The binder covers a largely nonpolar surface on a MerR family DNA-binding transcriptional regulator from Microbacteriaceae: the face of a helix near the N-terminus, and a C-terminal stretch rich in alanine, leucine and proline.

Target sequence: MELTHTSPDDVLVGVSEAAHLAQLSADTIRRYADTGKLASTRTPGNQRRFRKRDVLALIPAPALAEGAA

Starting nanobody (VHH): QVQLQESGGGLVQAGGSLRLSCAASGRTDSIVPMGWFRKAPGKEREFVAAIQVINGSTYYADSVKGRFAFSRDNAKNTVYLQMNSLKPEDTAVYYCVALELLLGSSSKVKRRFYWGQGTQVTVSS

Predicted complex (target, then binder):
């Protein structure tokens, strides 16, 4: 059996993790999924999953200025 | 962990141009914004510019808008800052900075900043 290699960018997270990473509410993450602003998939159990890199893309560039001082 | 290497600094006449680069190495998969701060003698360190390395959006300090512009190499963890119409007031050590986001226990986010060693930019009149 051949194992499929996935890159770290293929890591999937759920709604709660996505909300924490992006500093948004879970409801906002769900709305983004529903409107297509954030690409999502669903498990057989109907749970949303997001690529970690797509969630990180929601972090604005000005965050660098605020934290580094 | 993450190492940042700046290059492209140097001496240039007022009105001239330089292109800074910053290469990130190590564990870079959670680096999100990268950018530059600068420190001139007798002044506090100030923010210059940032780019969100995943989506390419940019943000500039007012003092450099219209004169400085980002680009990046999608095949590498390297960002470039084109600095045009340089003024003596732009003279400083420029530091590359990167923000890493880490998902900690209980899904809490931790923020970690990395700093390069700095590259000197000197603009003569």
């Amino acid at each position: 059996m051949e194992l499929t290699h996935t890159s770290p960018d293929d890591v999937l997270v759920g709604v709660s993790e996505a909300a924490h990473l992006a500093q948004l509410s879970a409801d906002t993450i769900r709305r983004y999924a529903d409107t297509g602003k954030l690409a999502s998939t669903r498990t057989p159990g109907n749970q949303r999953r997001f690529r970690k890199r797509d969630v990180l893309a929601l972090i604005p560039a000005p965050a660098l200025a605020e934290g580094a001082a | 962990q993450v190492q940042l290497q700046e290059s492209g600094g140097g001496l240039v006449q007022a009105g001239g141009s330089l292109r800074l680069s910053c290469a990130a190495s190590g564990r870079t998969d959670s680096i999100v914004p990268m950018g530059w701060f600068r420190k001139a003698p007798g002044k506090e360190r100030e923010f210059v510019a940032a780019i969100q390395v995943i989506n390419g959006s940019t943000y500039y300090a007012d003092s450099v808008k219209g004169r400085f512009a980002f680009s990046r190499d999608n095949a590498k963890n390297t960002v470039y800052l084109q600095m045009n119409s340089l003024k003596p007031e732009d003279t400083a050590v420029y530091y590359c900075v990167a923000l890493e986001l880490l998902l900690g226990s209980s899904s809490k986010v931790k923020r970690r900043f990395y700093w390069g060693q700095g590259t000197q930019v000197t603009v003569s009149s």

Residues are numbered sequentially along each chain, not by an antibody scheme. Initially, CDR1 and CDR2 lie mainly over target residues K52 to L64, CDR3 reaches across to E17, H20 and L21, and framework aromatics meet A65 and A68. All structures and binding changes here are computed, not measured. Each step makes substitutions in the template, the best design so far.

## Step 1: V32P

V32P, in CDR1, is computed to be unfavorable. The valine packs against target L56 and I59, while the proline variant cannot be placed reliably. Proline restricts the backbone and removes its amide hydrogen, which may distort the loop at this hydrophobic patch.

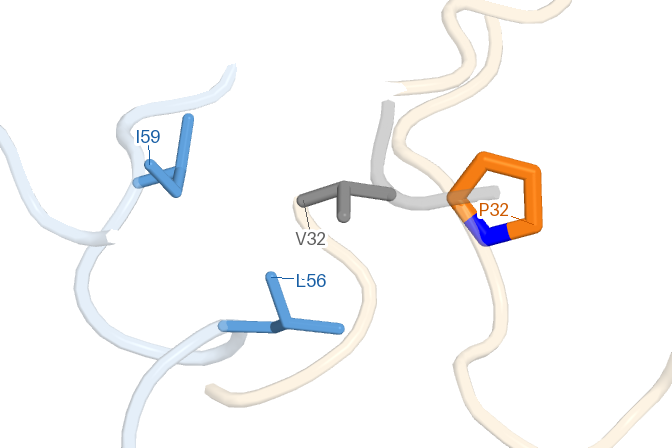
V32P overlaid on the template's pose near target L56 and I59, with the old side chain gray, the new one orange and target residues blue. Here and below, any dashes link polar atoms that lie close in one sampled model; the text goes by what most predictions agree on, which may be fewer bonds.

## Step 2: V32S/G35N/I54V

With V32S/G35N/I54V, predicted binding is weaker. In the template, V32 covers target L56 and I59, G35 grazes L64, and I54 of CDR2 rests on R53, L56 and A57. No dependable complex emerges for the variant. Less nonpolar cover around L56 is a plausible cause, but the substitutions cannot be separated.

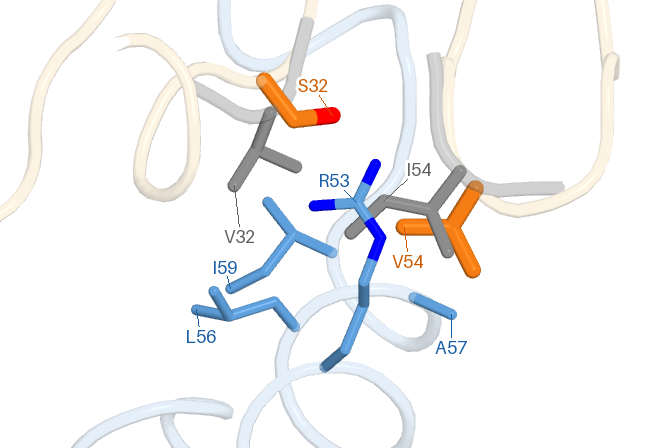
I54V and V32S overlaid on the template's pose, with target R53, L56, A57 and I59.

## Step 3: Q52N/N55S/L101I

Q52N/N55S/L101I ranks better and becomes the template. In CDR2, the shorter N52 keeps hydrogen bonds to the target backbone at L56 and I59 but drops the one at A57. S55 packs on A57 where asparagine bonded to its backbone. In CDR3, I101 covers L56 and I59 as leucine did.

Elsewhere, binder F37 gains packing on target A65, and binder R111 a hydrogen bond to the L21 backbone. Shorter CDR2 side chains may let the binder settle more comfortably, though no single substitution can take the credit.

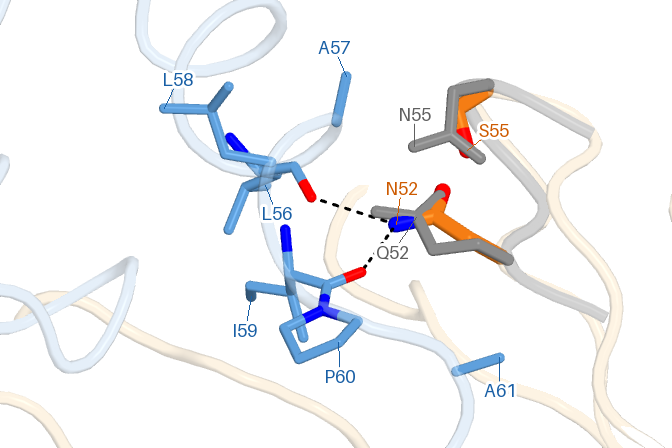
Q52N and N55S beside target residues L56 through A61.

## Step 4: G35I/Y59F/L103N

G35I/Y59F/L103N is inferior by the score. I35 reaches target A65, F59 adds A61 to the tyrosine's contact with P62, and N103 hydrogen-bonds to E17 where leucine packed. The pose shifts, however. The binder gains contacts with target P8 and L64, while its V32, F37 and A50 lose I59, A65 and A61, respectively. The new contacts apparently do not pay for the rearrangement.

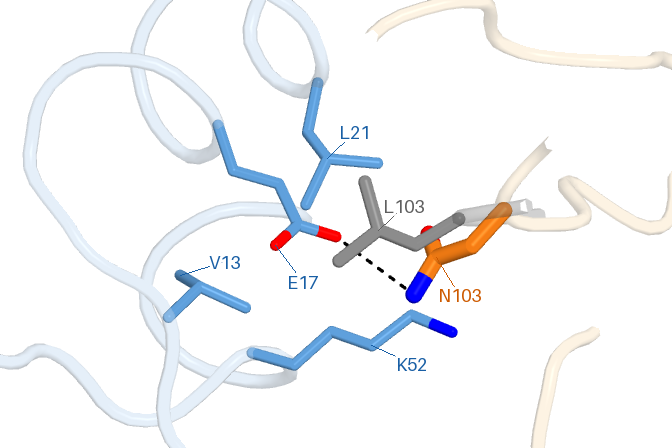
L103N with target V13, E17, L21 and K52.

## Step 5: D29S

D29S leaves predicted binding essentially unchanged, and the template stays. This CDR1 aspartate has no persistent target contact, and serine only brushes target D9, so the position looks peripheral. Binder R111 loses its bond to the L21 backbone without evident cost.

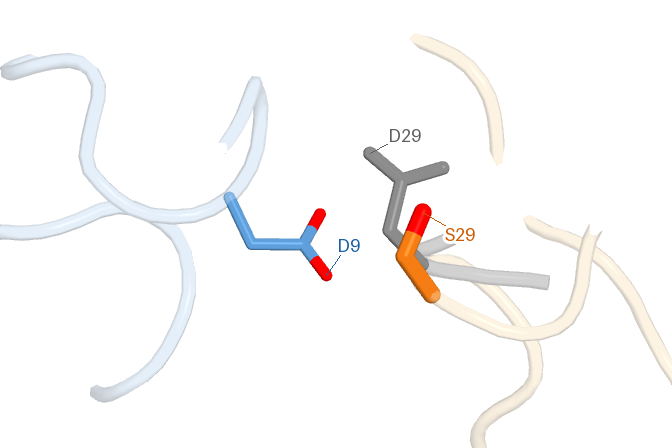
D29S near target D9.

## Step 6: I54V/S107N/F113Y

I54V/S107N/F113Y ranks about level with the template and is not kept. V54 retains target A57 but no longer reaches R53 or L56. In CDR3, N107 packs on E17 without the serine's hydrogen bond, while Y113 preserves packing on L64, G67 and A68 and adds a bond to the G67 backbone. Gains and losses may cancel, or each may be small.

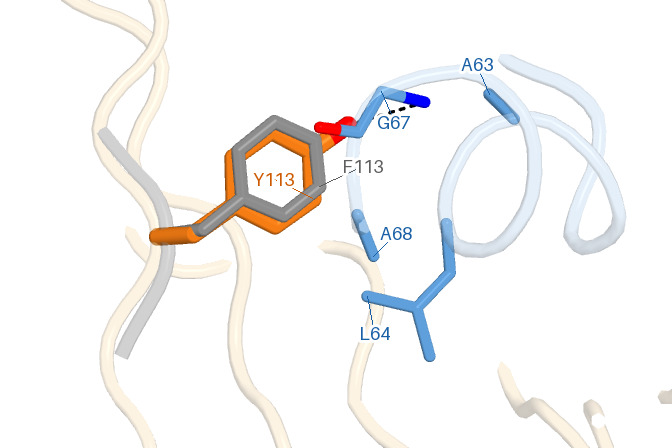
F113Y with target A63, L64, G67 and A68.

## Step 7: S30N/G35D/L99F

Predicted binding is sharply reduced by S30N/G35D/L99F. The original residues make only glancing contacts, S30 with target K52, and G35 and L99 with L64. The variant's placement is uncertain. A carboxylate beside the nonpolar L64 could be costly to bury, and phenylalanine could crowd the same spot.

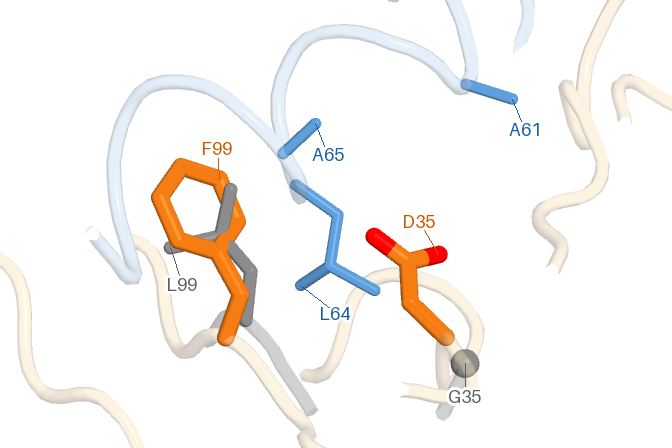
G35D and L99F overlaid on the template's pose, with target A61, L64 and A65.

## Step 8: R111L

R111L, in CDR3, ranks worse. The arginine hydrogen-bonds to the target backbone at H20 and L21 and packs on Q23. Leucine has neither that reach nor a side-chain donor for backbone carbonyls, which may be why the variant finds no convincing pose.

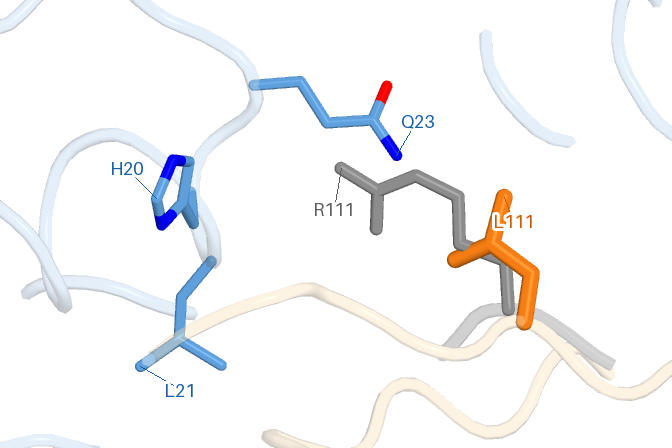
R111L with target H20, L21 and Q23.

## Step 9: L103F

For L103F, predicted binding is weaker. The ring extends this CDR3 residue's packing from target E17 to L21, but binder S107 stops packing on E17 and R111 loses its bond to L21. The added bulk seems to displace neighbors in the loop.

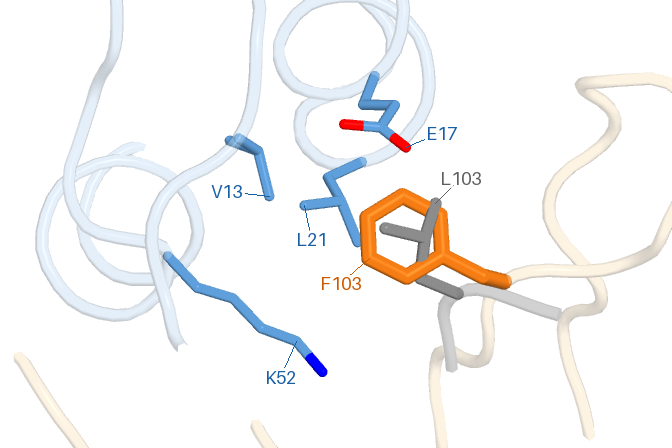
L103F with target V13, E17, L21 and K52.

## Step 10: R111I

R111I is computed to be unfavorable. Like leucine, isoleucine cannot replace the arginine's bonds to the H20 and L21 backbone, and again the complex is not reliably modelled. Together, these variants suggest that this helix end favors a long hydrogen-bond donor over an aliphatic group.

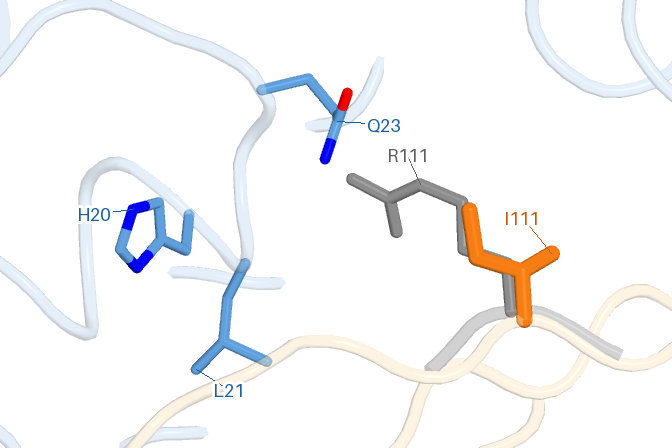
R111I with target H20, L21 and Q23.

## Step 11: A50V/S55Y/L103M

A50V/S55Y/L103M ranks far worse. In the template, A50 of CDR2 fits against target A61 and L64, S55 against A57, and L103 against E17. The variant yields no trustworthy arrangement. Enlarging the small CDR2 residues may hold the binder off the surface, although methionine could also contribute.

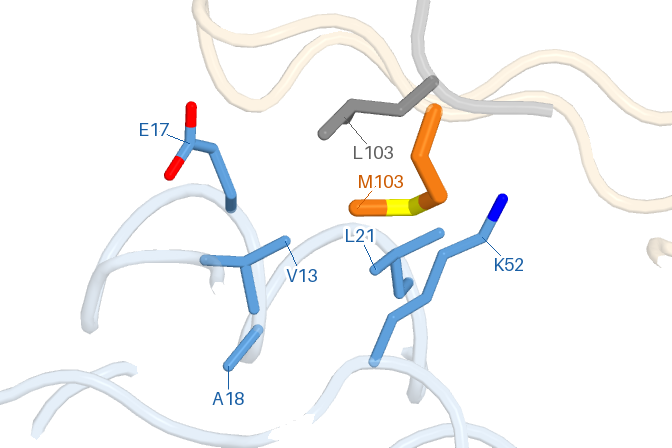
L103M overlaid on the template's pose, with target V13, E17, A18, L21 and K52.

## Step 12: P33I

With P33I, predicted binding is greatly improved, and the variant becomes the template. This CDR1 proline packs only on target L64, whereas isoleucine spans A61 and L64. Binder V32 and I101 lose I59, and F37 loses A65, yet the exchange pays. The branched side chain probably fills the nonpolar space along this helix better, and releasing proline's backbone constraint may help.

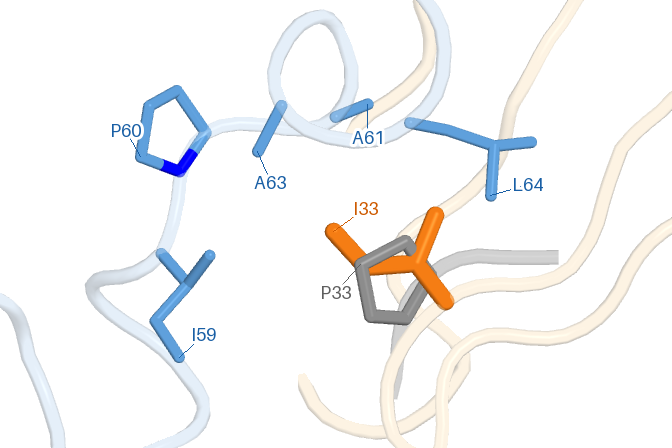
P33I with target I59, P60, A61, A63 and L64.

## Step 13: F113H

F113H is superior by the score and is carried forward. Histidine keeps the ring's packing on target G67 and A68, and trades packing on L64 for a hydrogen bond to its backbone. Binder I33 now also reaches A63, and F37 recovers A65. A compact polar ring seems well suited to the exposed backbone near this helix's end.

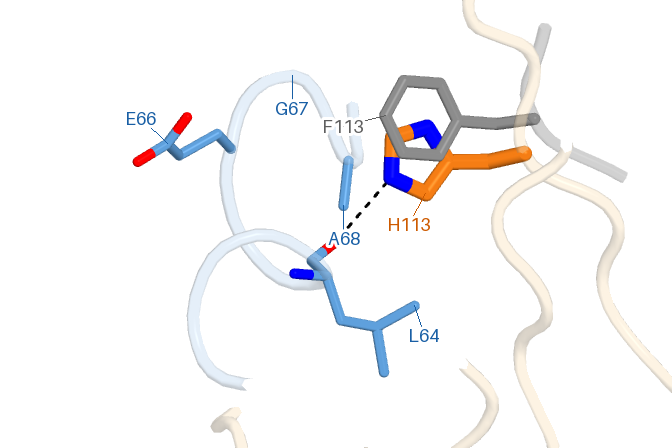
F113H with target L64, E66, G67 and A68.

## Step 14: T28Y/Y59W/H113I

T28Y/Y59W/H113I is computed to be strongly unfavorable. Neither residue at position 28 engages the target steadily, and W59 packs on P62 as tyrosine did. I113 retains only G67, giving up A68 and the bond to L64, while binder I33 loses A63. Removing the histidine is the likeliest cause, though it is not isolated here.

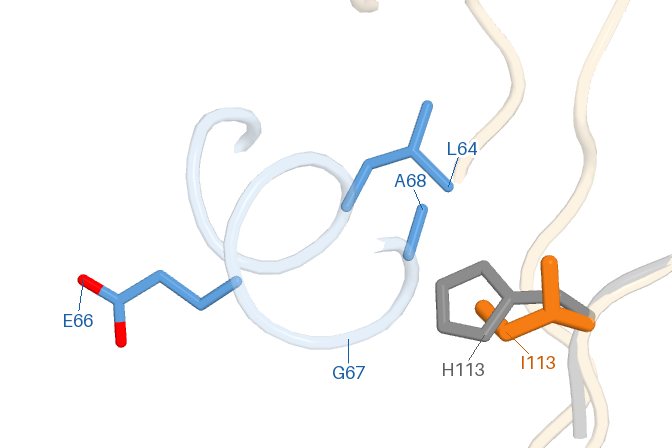
H113I with target L64, E66, G67 and A68.

## Step 15: V109L

V109L, in CDR3, ranks worse. Leucine keeps target H20 and L21 and adds Q23, but binder S107 loses both its hydrogen bond and its packing with E17. R111 loses its bond to the L21 backbone and gains one at A63. As with L103F, a larger side chain appears to unsettle the loop's fit on this helix.

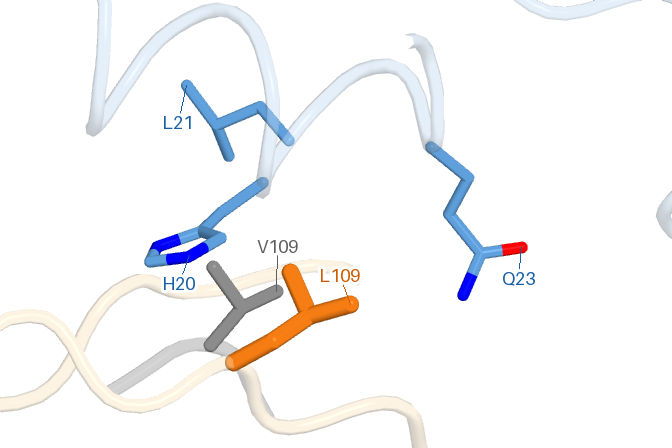
V109L with target H20, L21 and Q23.

## Step 16: G26Q/I33K/S55K

Predicted binding is much weaker with G26Q/I33K/S55K. G26 of CDR1 has no lasting target contact, but I33 packs on A61, A63 and L64, and S55 on A57. The variant cannot be positioned with any certainty. Lysines would bring long, charged side chains into close nonpolar contacts, a likely penalty that cannot be assigned to either alone.

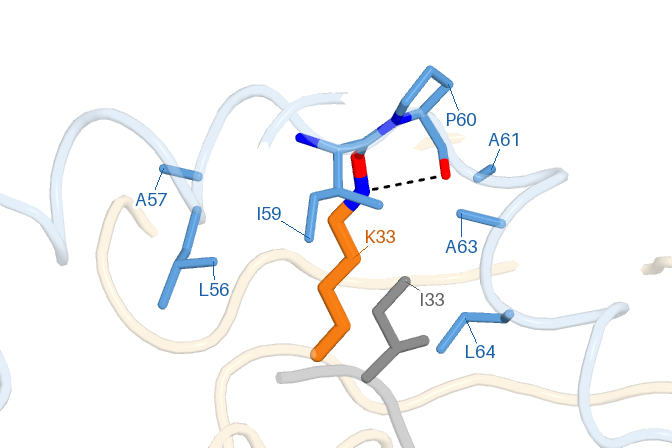
I33K overlaid on the template's pose, with target L56, A57, I59, P60, A61, A63 and L64.

## What the target favors

The best design carries P33I/Q52N/N55S/L101I/F113H. It ranks far better than the start, and its interface is predicted with confidence.

Final sequence: QVQLQESGGGLVQAGGSLRLSCAASGRTDSIVIMGWFRKAPGKEREFVAAINVISGSTYYADSVKGRFAFSRDNAKNTVYLQMNSLKPEDTAVYYCVALEILLGSSSKVKRRHYWGQGTQVTVSS

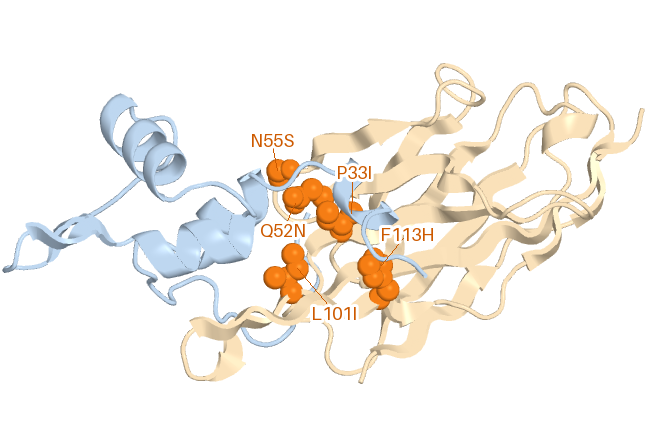
The final complex, with the target pale blue, the binder pale orange and side chains that differ from the start as orange spheres.

The predictions favor close nonpolar packing around target L64, with isoleucine at binder position 33 the clearest gain, supported by F37, A50, V97 and L99. Binder V32, I54 and I101 cover target L56, while Y59 and W115 rest on P62 and A68. Short polar residues suit positions 52 and 55, though their benefit is seen only together with L101I.

Hydrogen-bond donors are favored where the target exposes backbone: binder N52 at L56 and I59, R111 at H20 and L21, and H113 at L64. Along the target's E17 to L21 helix, the preference is for binder L103 and V109 at their present size, leaving S107 room to bond to E17.

The predictions argue against proline at binder position 32, aliphatic replacements for R111, and extra bulk at 103 or 109. Less certainly, because the evidence comes from combined substitutions, they disfavor charge at 33, larger residues at 35, 50 or 55, and isoleucine at 113. An added contact is a poor bargain in these models when it displaces those around it.